# Designing a minibinder for a Veillonella protein

The target is an N-acetyltransferase domain-containing protein from Veillonella.

Target sequence: MDTVVKENHLRNPERDATAYVEALKREADGHLLLSLGSRGAVYSHLLEQNTKGKIRAWYDATGKLVGVLMFDVGKLWWTDKTVVMEETVFCIDKTYSGIQREAIRELERIARGYEAELIISGNVLSTGRTAKLVMNGYKKAGFEPICTDMVKVLAYE

Starting binder: KEFILEFRVIRKDLSGKEVTYINTIIVTTSDEDLTPDTVAEEVKKTQKESDPNAELFLLLAEEL

Computed backbone of the complex, before any changes:
Amino acid sequence: MDTVVKENHLRNPERDATAYVEALKREADGHLLLSLGSRGAVYSHLLEQNTKGKIRAWYDATGKLVGVLMFDVGKLWWTDKTVVMEETVFCIDKTYSGIQREAIRELERIARGYEAELIISGNVLSTGRTAKLVMNGYKKAGFEPICTDMVKVLAYE
Amino acid sequence: KEFILEFRVIRKDLSGKEVTYINTIIVTTSDEDLTPDTVAEEVKKTQKESDPNAELFLLLAEEL
Repeated sequence: MDTVVKENHLRNPERDATAYVEALKREADGHLLLSLGSRGAVYSHLLEQNTKGKIRAWYDATGKLVGVLMFDVGKLWWTDKTVVMEETVFCIDKTYSGIQREAIRELERIARGYEAELIISGNVLSTGRTAKLVMNGYKKAGFEPICTDMVKVLAYE
Repeated sequence: KEFILEFRVIRKDLSGKEVTYINTIIVTTSDEDLTPDTVAEEVKKTQKESDPNAELFLLLAEEL
């Protein structure tokens, strides 16, 4: 099968963050929350997470960026237990399969290293039929749905 | 086969400041002929192609 390389930093942070933003722009159409986003904010956050080591990047054998995981590690307001929080998993190269599975495996490895009690996922940047496939992937990996996020866009003139 | 590599990376950020960190790399491949040394050489090559100005120092190369 293929060679895949997982790294805990972006190889070329500026170039890779640009590629990420361009790929995300193509997928943001019709997404309620992403339509409020900015390319500059996404770019800056990627560079920040890269500096903090709160990123994982997958490259194919040619060095092409195919997927990115961003996460955080901390505590929720009602517990002193460590929690790993997925910010996002983004499959940049749609022809490469298995990025979600690899990201879940990596989140579990990260959680074991921090002796975390929980992994919290659910900030998935997917729409339509893709969102259903993503949910099934989490369920197969042992995640349980625990809430529904609700959002209201405020209109000001 | 899976390999773990660690490189010390020295590069400059957008503001021109030097940053240093350890990049931990997992390589998953079906190629049975690879060794830790040959994997490390190939990864170093592709990383230099991705960022020619980064300095890379191999710290660890092992098969898992």

All structures and binding effects here are computational predictions, not experimental measurements.

## The binder's second strand

Problem: The starting binder is the incumbent, the best design so far. Do p.Ile22Tyr and p.Val27Asn, both in its second strand, together help binding, hinder it, or neither?

Solution: A predicted hindrance, so the incumbent stays. Binder Val27 packs against target Val5, while Ile22 only grazes target Asn8 and His9. The variant has no reliable modelled pose. Polar asparagine may suit the valine contact poorly, but neither edit is tested alone.

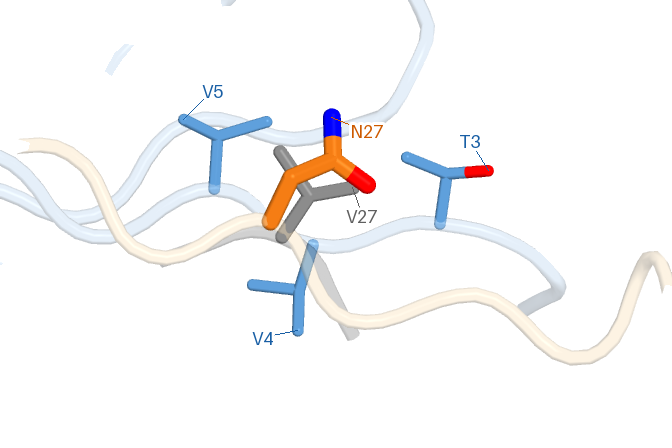
Edit p.Val27Asn beside target Thr3, Val4 and Val5, with the old side chain gray, the new one orange and the target blue. The close-ups each come from a single predicted structure, whose polar contacts are dashed; a bond that most other predictions lack is treated as absent in the text.

Problem: Is the variant with p.Asn23Tyr in that strand and p.Ser50Ile in the helix predicted to be the better binder?

Solution: No, predicted far worse. Binder Asn23 hydrogen-bonds to target Glu7 and the backbone of Asn8 and His9; Ser50 touches target Arg11 and bonds to Asn12 and Arg15. The variant cannot be placed with confidence, perhaps because one or both larger side chains crowd these polar sites.

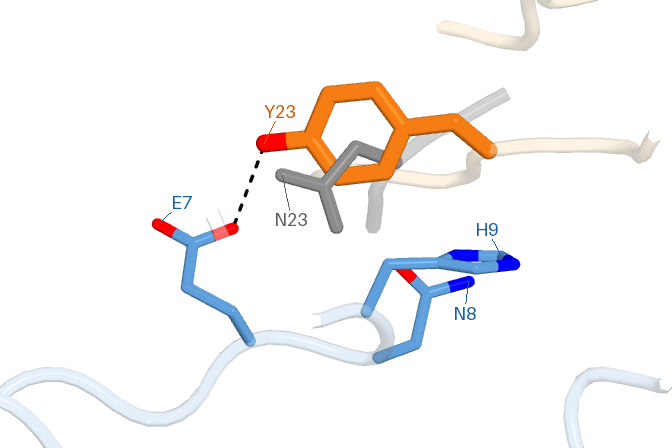
Edit p.Asn23Tyr near target Glu7, Asn8 and His9.

## Around target His9 and Glu14

Problem: Can I order the loop edit p.Leu14Glu without expecting to lose binding?

Solution: Yes, predicted binding holds steady, though the edit is not kept. Binder Leu14 packs against target Glu14. Glutamate retains that contact, adds a backbone hydrogen bond there, and packs and bonds with target Tyr43. It also brings two negative charges together, and binder Thr46 loses its bond to target Arg11, so gains and costs may cancel.

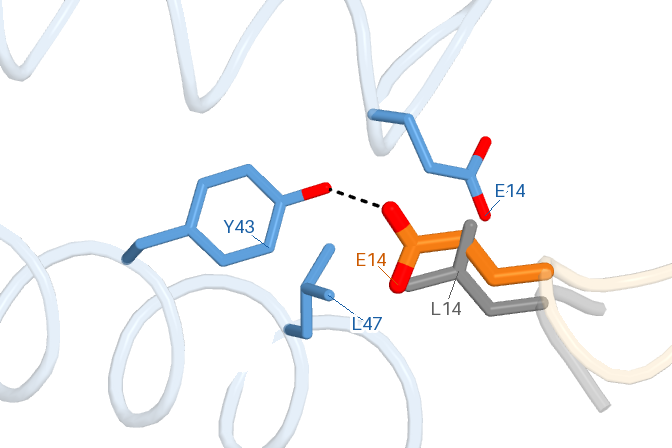
Edit p.Leu14Glu with target Glu14, Tyr43 and Leu47.

Problem: What is the verdict on p.Asn23His with p.Ser50Ala: help, hindrance or neither?

Solution: A predicted help, making this variant the incumbent. Binder His23 keeps the bonds to target Glu7 and the His9 backbone, and trades the Asn8 bond for packing against His9. Binder Ala50 gives up the bond to target Arg15, while Ile22 gains backbone bonds to target Asn8 and His9. Histidine's combination of a ring and polar atoms may suit this site, though the credit cannot be divided here.

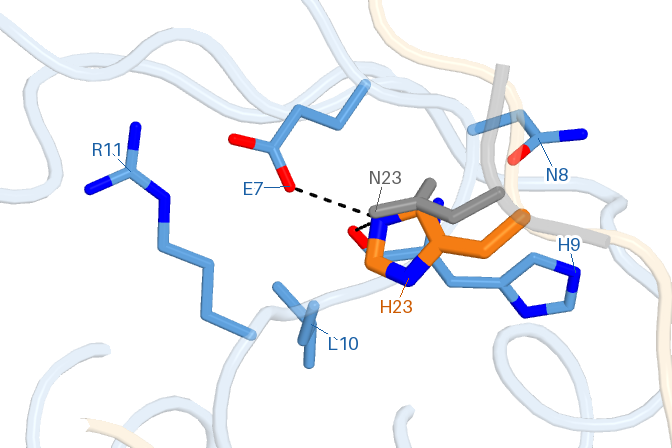
Edit p.Asn23His beside target Glu7 through Arg11.

Problem: Is the variant with second-strand edits p.Tyr21Lys and p.Thr24Tyr predicted to bind better?

Solution: No, predicted far worse. Binder Tyr21 rests against target His9, and Thr24 pairs backbones with target Asn8. No dependable pose emerges for the variant. Losing the aromatic contact could be responsible, as could replacing a compact, strand-favoring threonine.

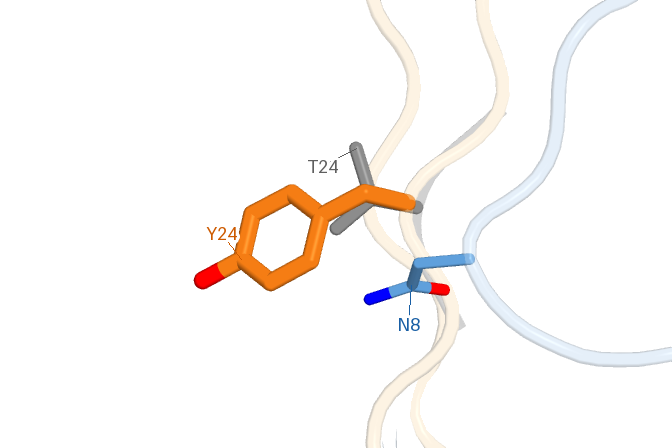
Edit p.Thr24Tyr near target Asn8, with the variant laid onto the earlier design's pose.

Problem: Can I order p.Arg11Ile, in the first strand, without expecting to lose binding?

Solution: No, predicted binding drops sharply. Binder Arg11 packs on target Pro13 and forms a salt bridge with target Glu14. Short, uncharged isoleucine cannot make that bridge, which probably explains why the variant finds no convincing pose.

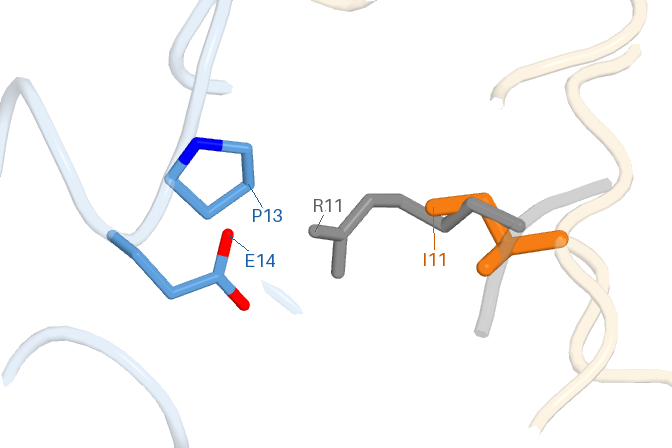
Edit p.Arg11Ile near target Pro13 and Glu14, with the variant laid onto the earlier design's pose.

Problem: Does p.Leu14Glu with the strand edit p.Ile26Thr help, hinder, or neither?

Solution: It is predicted to help, and both edits enter the incumbent. Binder Glu14 again adds packing and a hydrogen bond with target Tyr43, despite the like charge of target Glu14. Binder Thr26 preserves isoleucine's backbone pairing and packing with target Lys6, and its polarity may suit a lysine neighbor. Although p.Leu14Glu alone was neutral, that was in an earlier incumbent, so threonine cannot take sole credit.

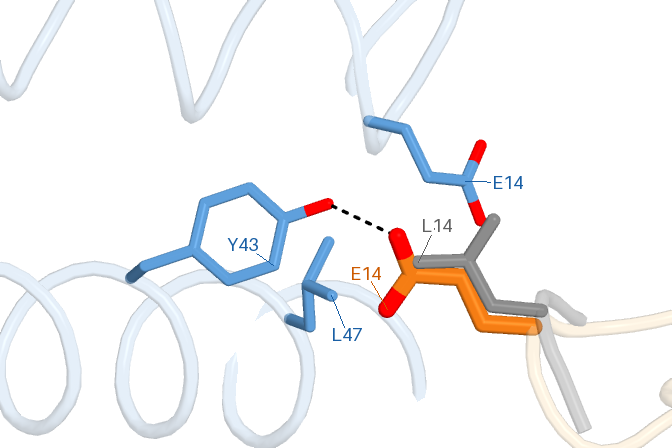
Edit p.Leu14Glu beside target Glu14, Tyr43 and Leu47.

## The helix and the strand beside it

Problem: Is the helix variant p.Gln47His predicted to be the better binder?

Solution: Yes, predicted better, and it becomes the incumbent. Binder Gln47 bonds to target Glu7 and packs on target Arg11. Histidine keeps the packing but bonds to that arginine's backbone instead. Binder Thr46 regains its bond to target Arg11 and Tyr21 reaches target Thr51, while His23 loses its bond to the target's His9 backbone and Ala50 its arginine packing. The compact ring may seat the helix more favorably.

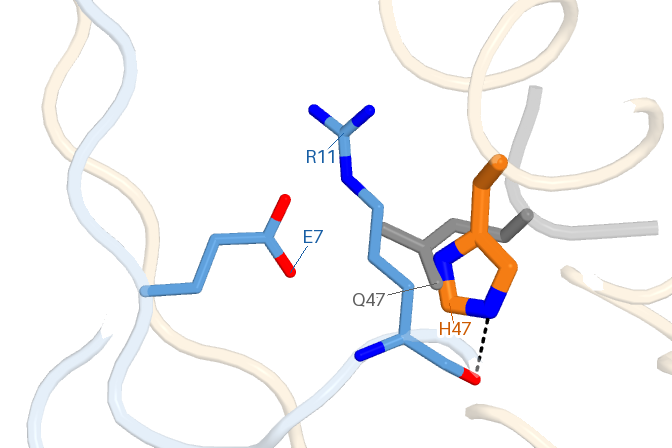
Edit p.Gln47His with target Glu7 and Arg11.

Problem: Can I order p.His23Asn with the third-strand edit p.Phe57Tyr without expecting to lose binding?

Solution: No, binding is expected to drop. Binder Asn23 keeps the bond to target Glu7 and regains bonds to the backbone of Asn8 and His9, but loses the ring's packing on His9. Binder Tyr21 also leaves target Thr51. Position 57 makes no steady target contact with either residue.

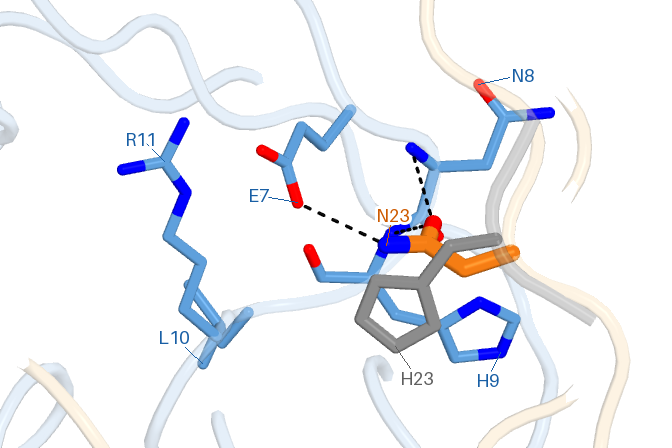
Edit p.His23Asn near target Glu7 through Arg11.

Problem: What is the verdict on p.His23Asn with the helix edit p.Glu41Ala?

Solution: A predicted hindrance. Binder position 41 has no lasting target contact before or after. Packing on target His9 from position 23 and on target Thr51 from Tyr21 again disappears, casting suspicion on the shared edit.

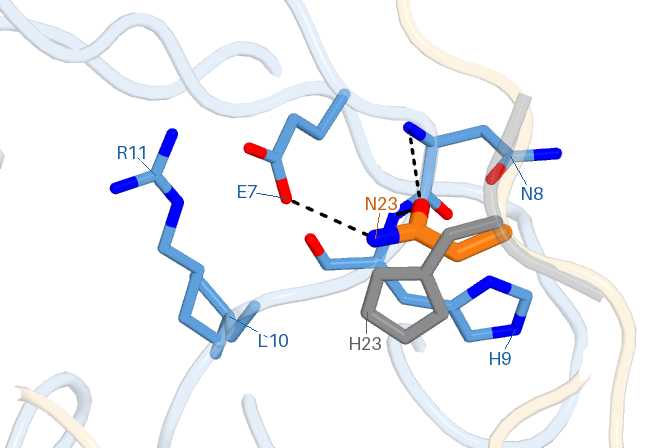
Edit p.His23Asn with target Glu7, Asn8 and His9.

Problem: Is p.His23Asn alone predicted to give the better binder?

Solution: No, predicted worse, which shows this edit suffices for a loss. Asparagine adds hydrogen bonds to the target backbone, yet the same two packing contacts go, along with a backbone bond from binder Thr24 to target Asn8. The ring's fit appears to be worth more than the added bonds.

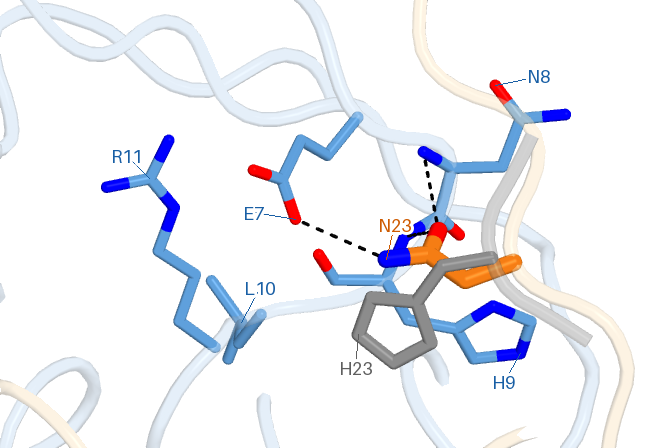
Edit p.His23Asn beside target Glu7 through Arg11.

Problem: Can I order the helix edit p.Asp37Ala without expecting to lose binding?

Solution: Yes, predicted binding holds steady, and the incumbent stays. Neither side chain steadily touches the target, so removing this charge seems to matter little.

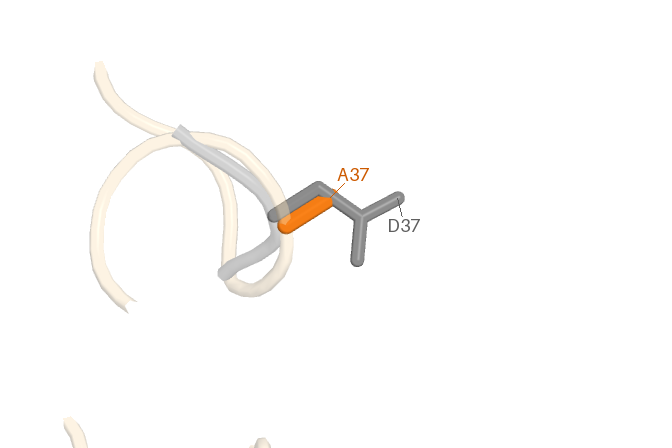
Edit p.Asp37Ala, with no target residue close enough to draw.

Problem: Does p.His23Asn with the loop edit p.Asp33Ser help, hinder, or neither?

Solution: It is predicted to hinder. Binder position 33 forms no steady target contact either way, while Asn23 again exchanges packing on target His9 for backbone bonds.

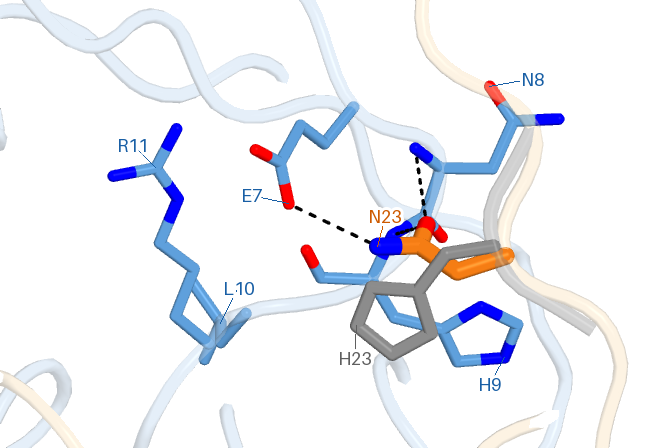
Edit p.His23Asn near target Glu7, Asn8 and His9.

Problem: Is p.His23Asn with p.Asp37Ala predicted to bind better?

Solution: No, predicted worse. Separately, the first edit is unfavorable and the second neutral, so the lost histidine contact with target His9 is the likelier cause.

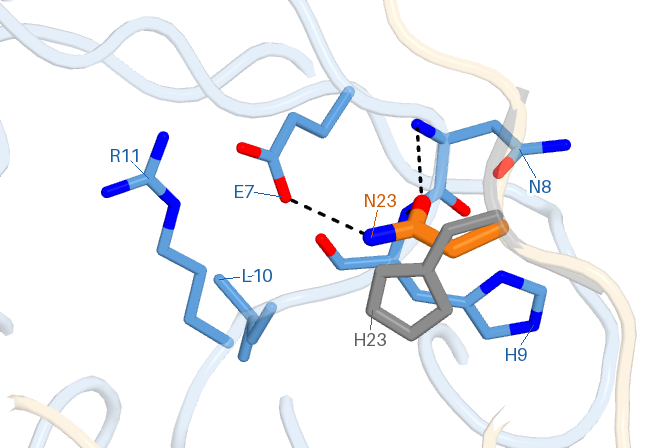
Edit p.His23Asn with target Glu7 through Arg11.

## The helix tip and the loops

Problem: Can I order p.Asp51Thr, just past the helix, without expecting to lose binding?

Solution: No, predicted binding falls steeply. Binder Asp51 packs against target Asn12, whereas threonine merely brushes target Arg11. Binder Glu14 loses its packing on target Tyr43 and Tyr21 leaves target Thr51; a salt bridge gained between binder Glu2 and target Arg105 does not compensate. A branched side chain here may shift the whole binder.

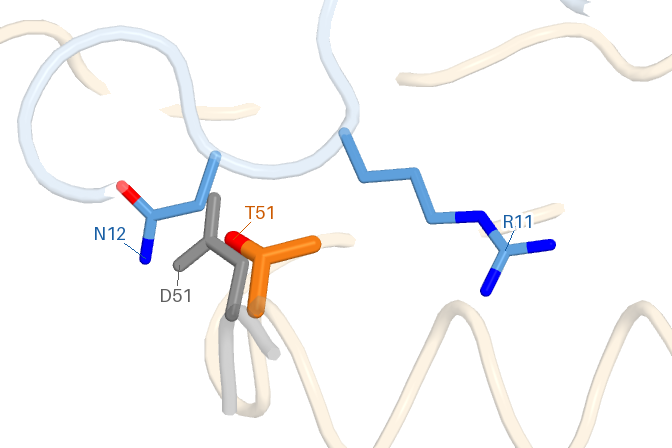
Edit p.Asp51Thr beside target Arg11 and Asn12.

Problem: What is the verdict on the loop edit p.Ser15Gly with p.His23Asn?

Solution: A predicted hindrance. Neither serine nor glycine at binder position 15 holds a target contact. The changes match those of p.His23Asn alone, including lost packing on target His9, so added loop flexibility offers no apparent rescue.

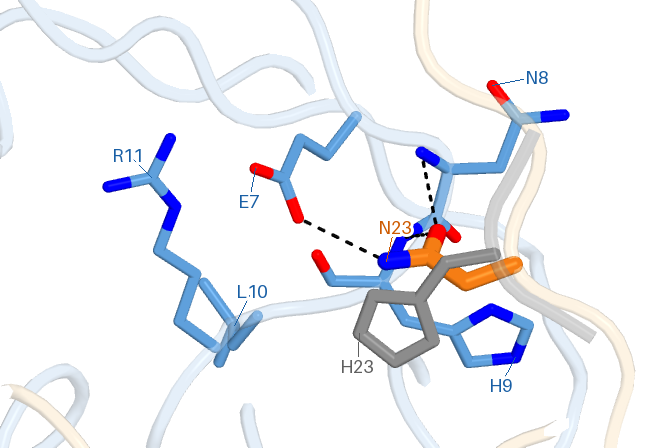
Edit p.His23Asn beside target Glu7, Asn8 and His9.

Problem: Is the helix variant with p.His47Tyr and p.Ala50Ser predicted to bind better?

Solution: No, predicted far worse, so the incumbent stays. Binder Tyr47 retains histidine's bond and packing with target Arg11, Ser50 retains alanine's backbone bonds to target Asn12 and Arg15, and Thr46 gains packing on target Thr62. These contacts do not explain the loss, and neither edit is isolated.

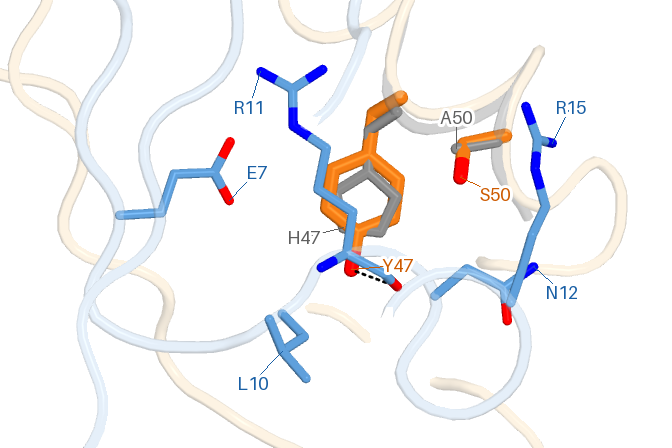
Edits p.His47Tyr and p.Ala50Ser near target Glu7, Arg11, Asn12 and Arg15.

## The whole interface

The best design carries p.Leu14Glu, p.Asn23His, p.Ile26Thr, p.Gln47His and p.Ser50Ala. It has a confident modelled interface and is predicted to bind far better than the start.

Final binder: KEFILEFRVIRKDESGKEVTYIHTITVTTSDEDLTPDTVAEEVKKTHKEADPNAELFLLLAEEL

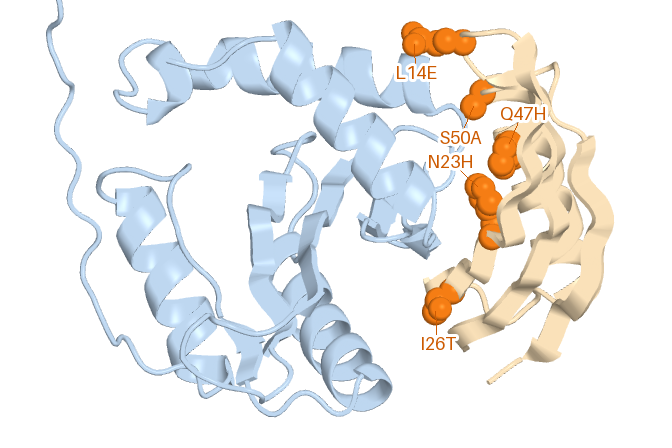
The final complex, with the target pale blue, the binder pale orange and side chains that differ from the start as orange spheres.

The predictions favor a binder strand paired with the target's N-terminal strand through the backbones of binder Thr24, Thr26 and Thr28, with nonpolar Val27 against target Val5 and aromatic Tyr21 against target His9. Single edits most clearly support four binder residues: positively charged Arg11 opposite target Glu14, the polar rings of His23 against target Glu7 and His9 and of His47 against target Arg11, and Asp51 beside target Asn12. Small Ala50 and the Glu14–Thr26 pair bring predicted gains only in combinations.

The predictions disfavor isoleucine at binder position 11, asparagine at 23 and threonine at 51. They also caution against bulky replacements at 23, 24, 47 and 50, though those come only in paired edits. Edits away from the interface show no predicted benefit, and extra hydrogen bonds need not make up for lost packing.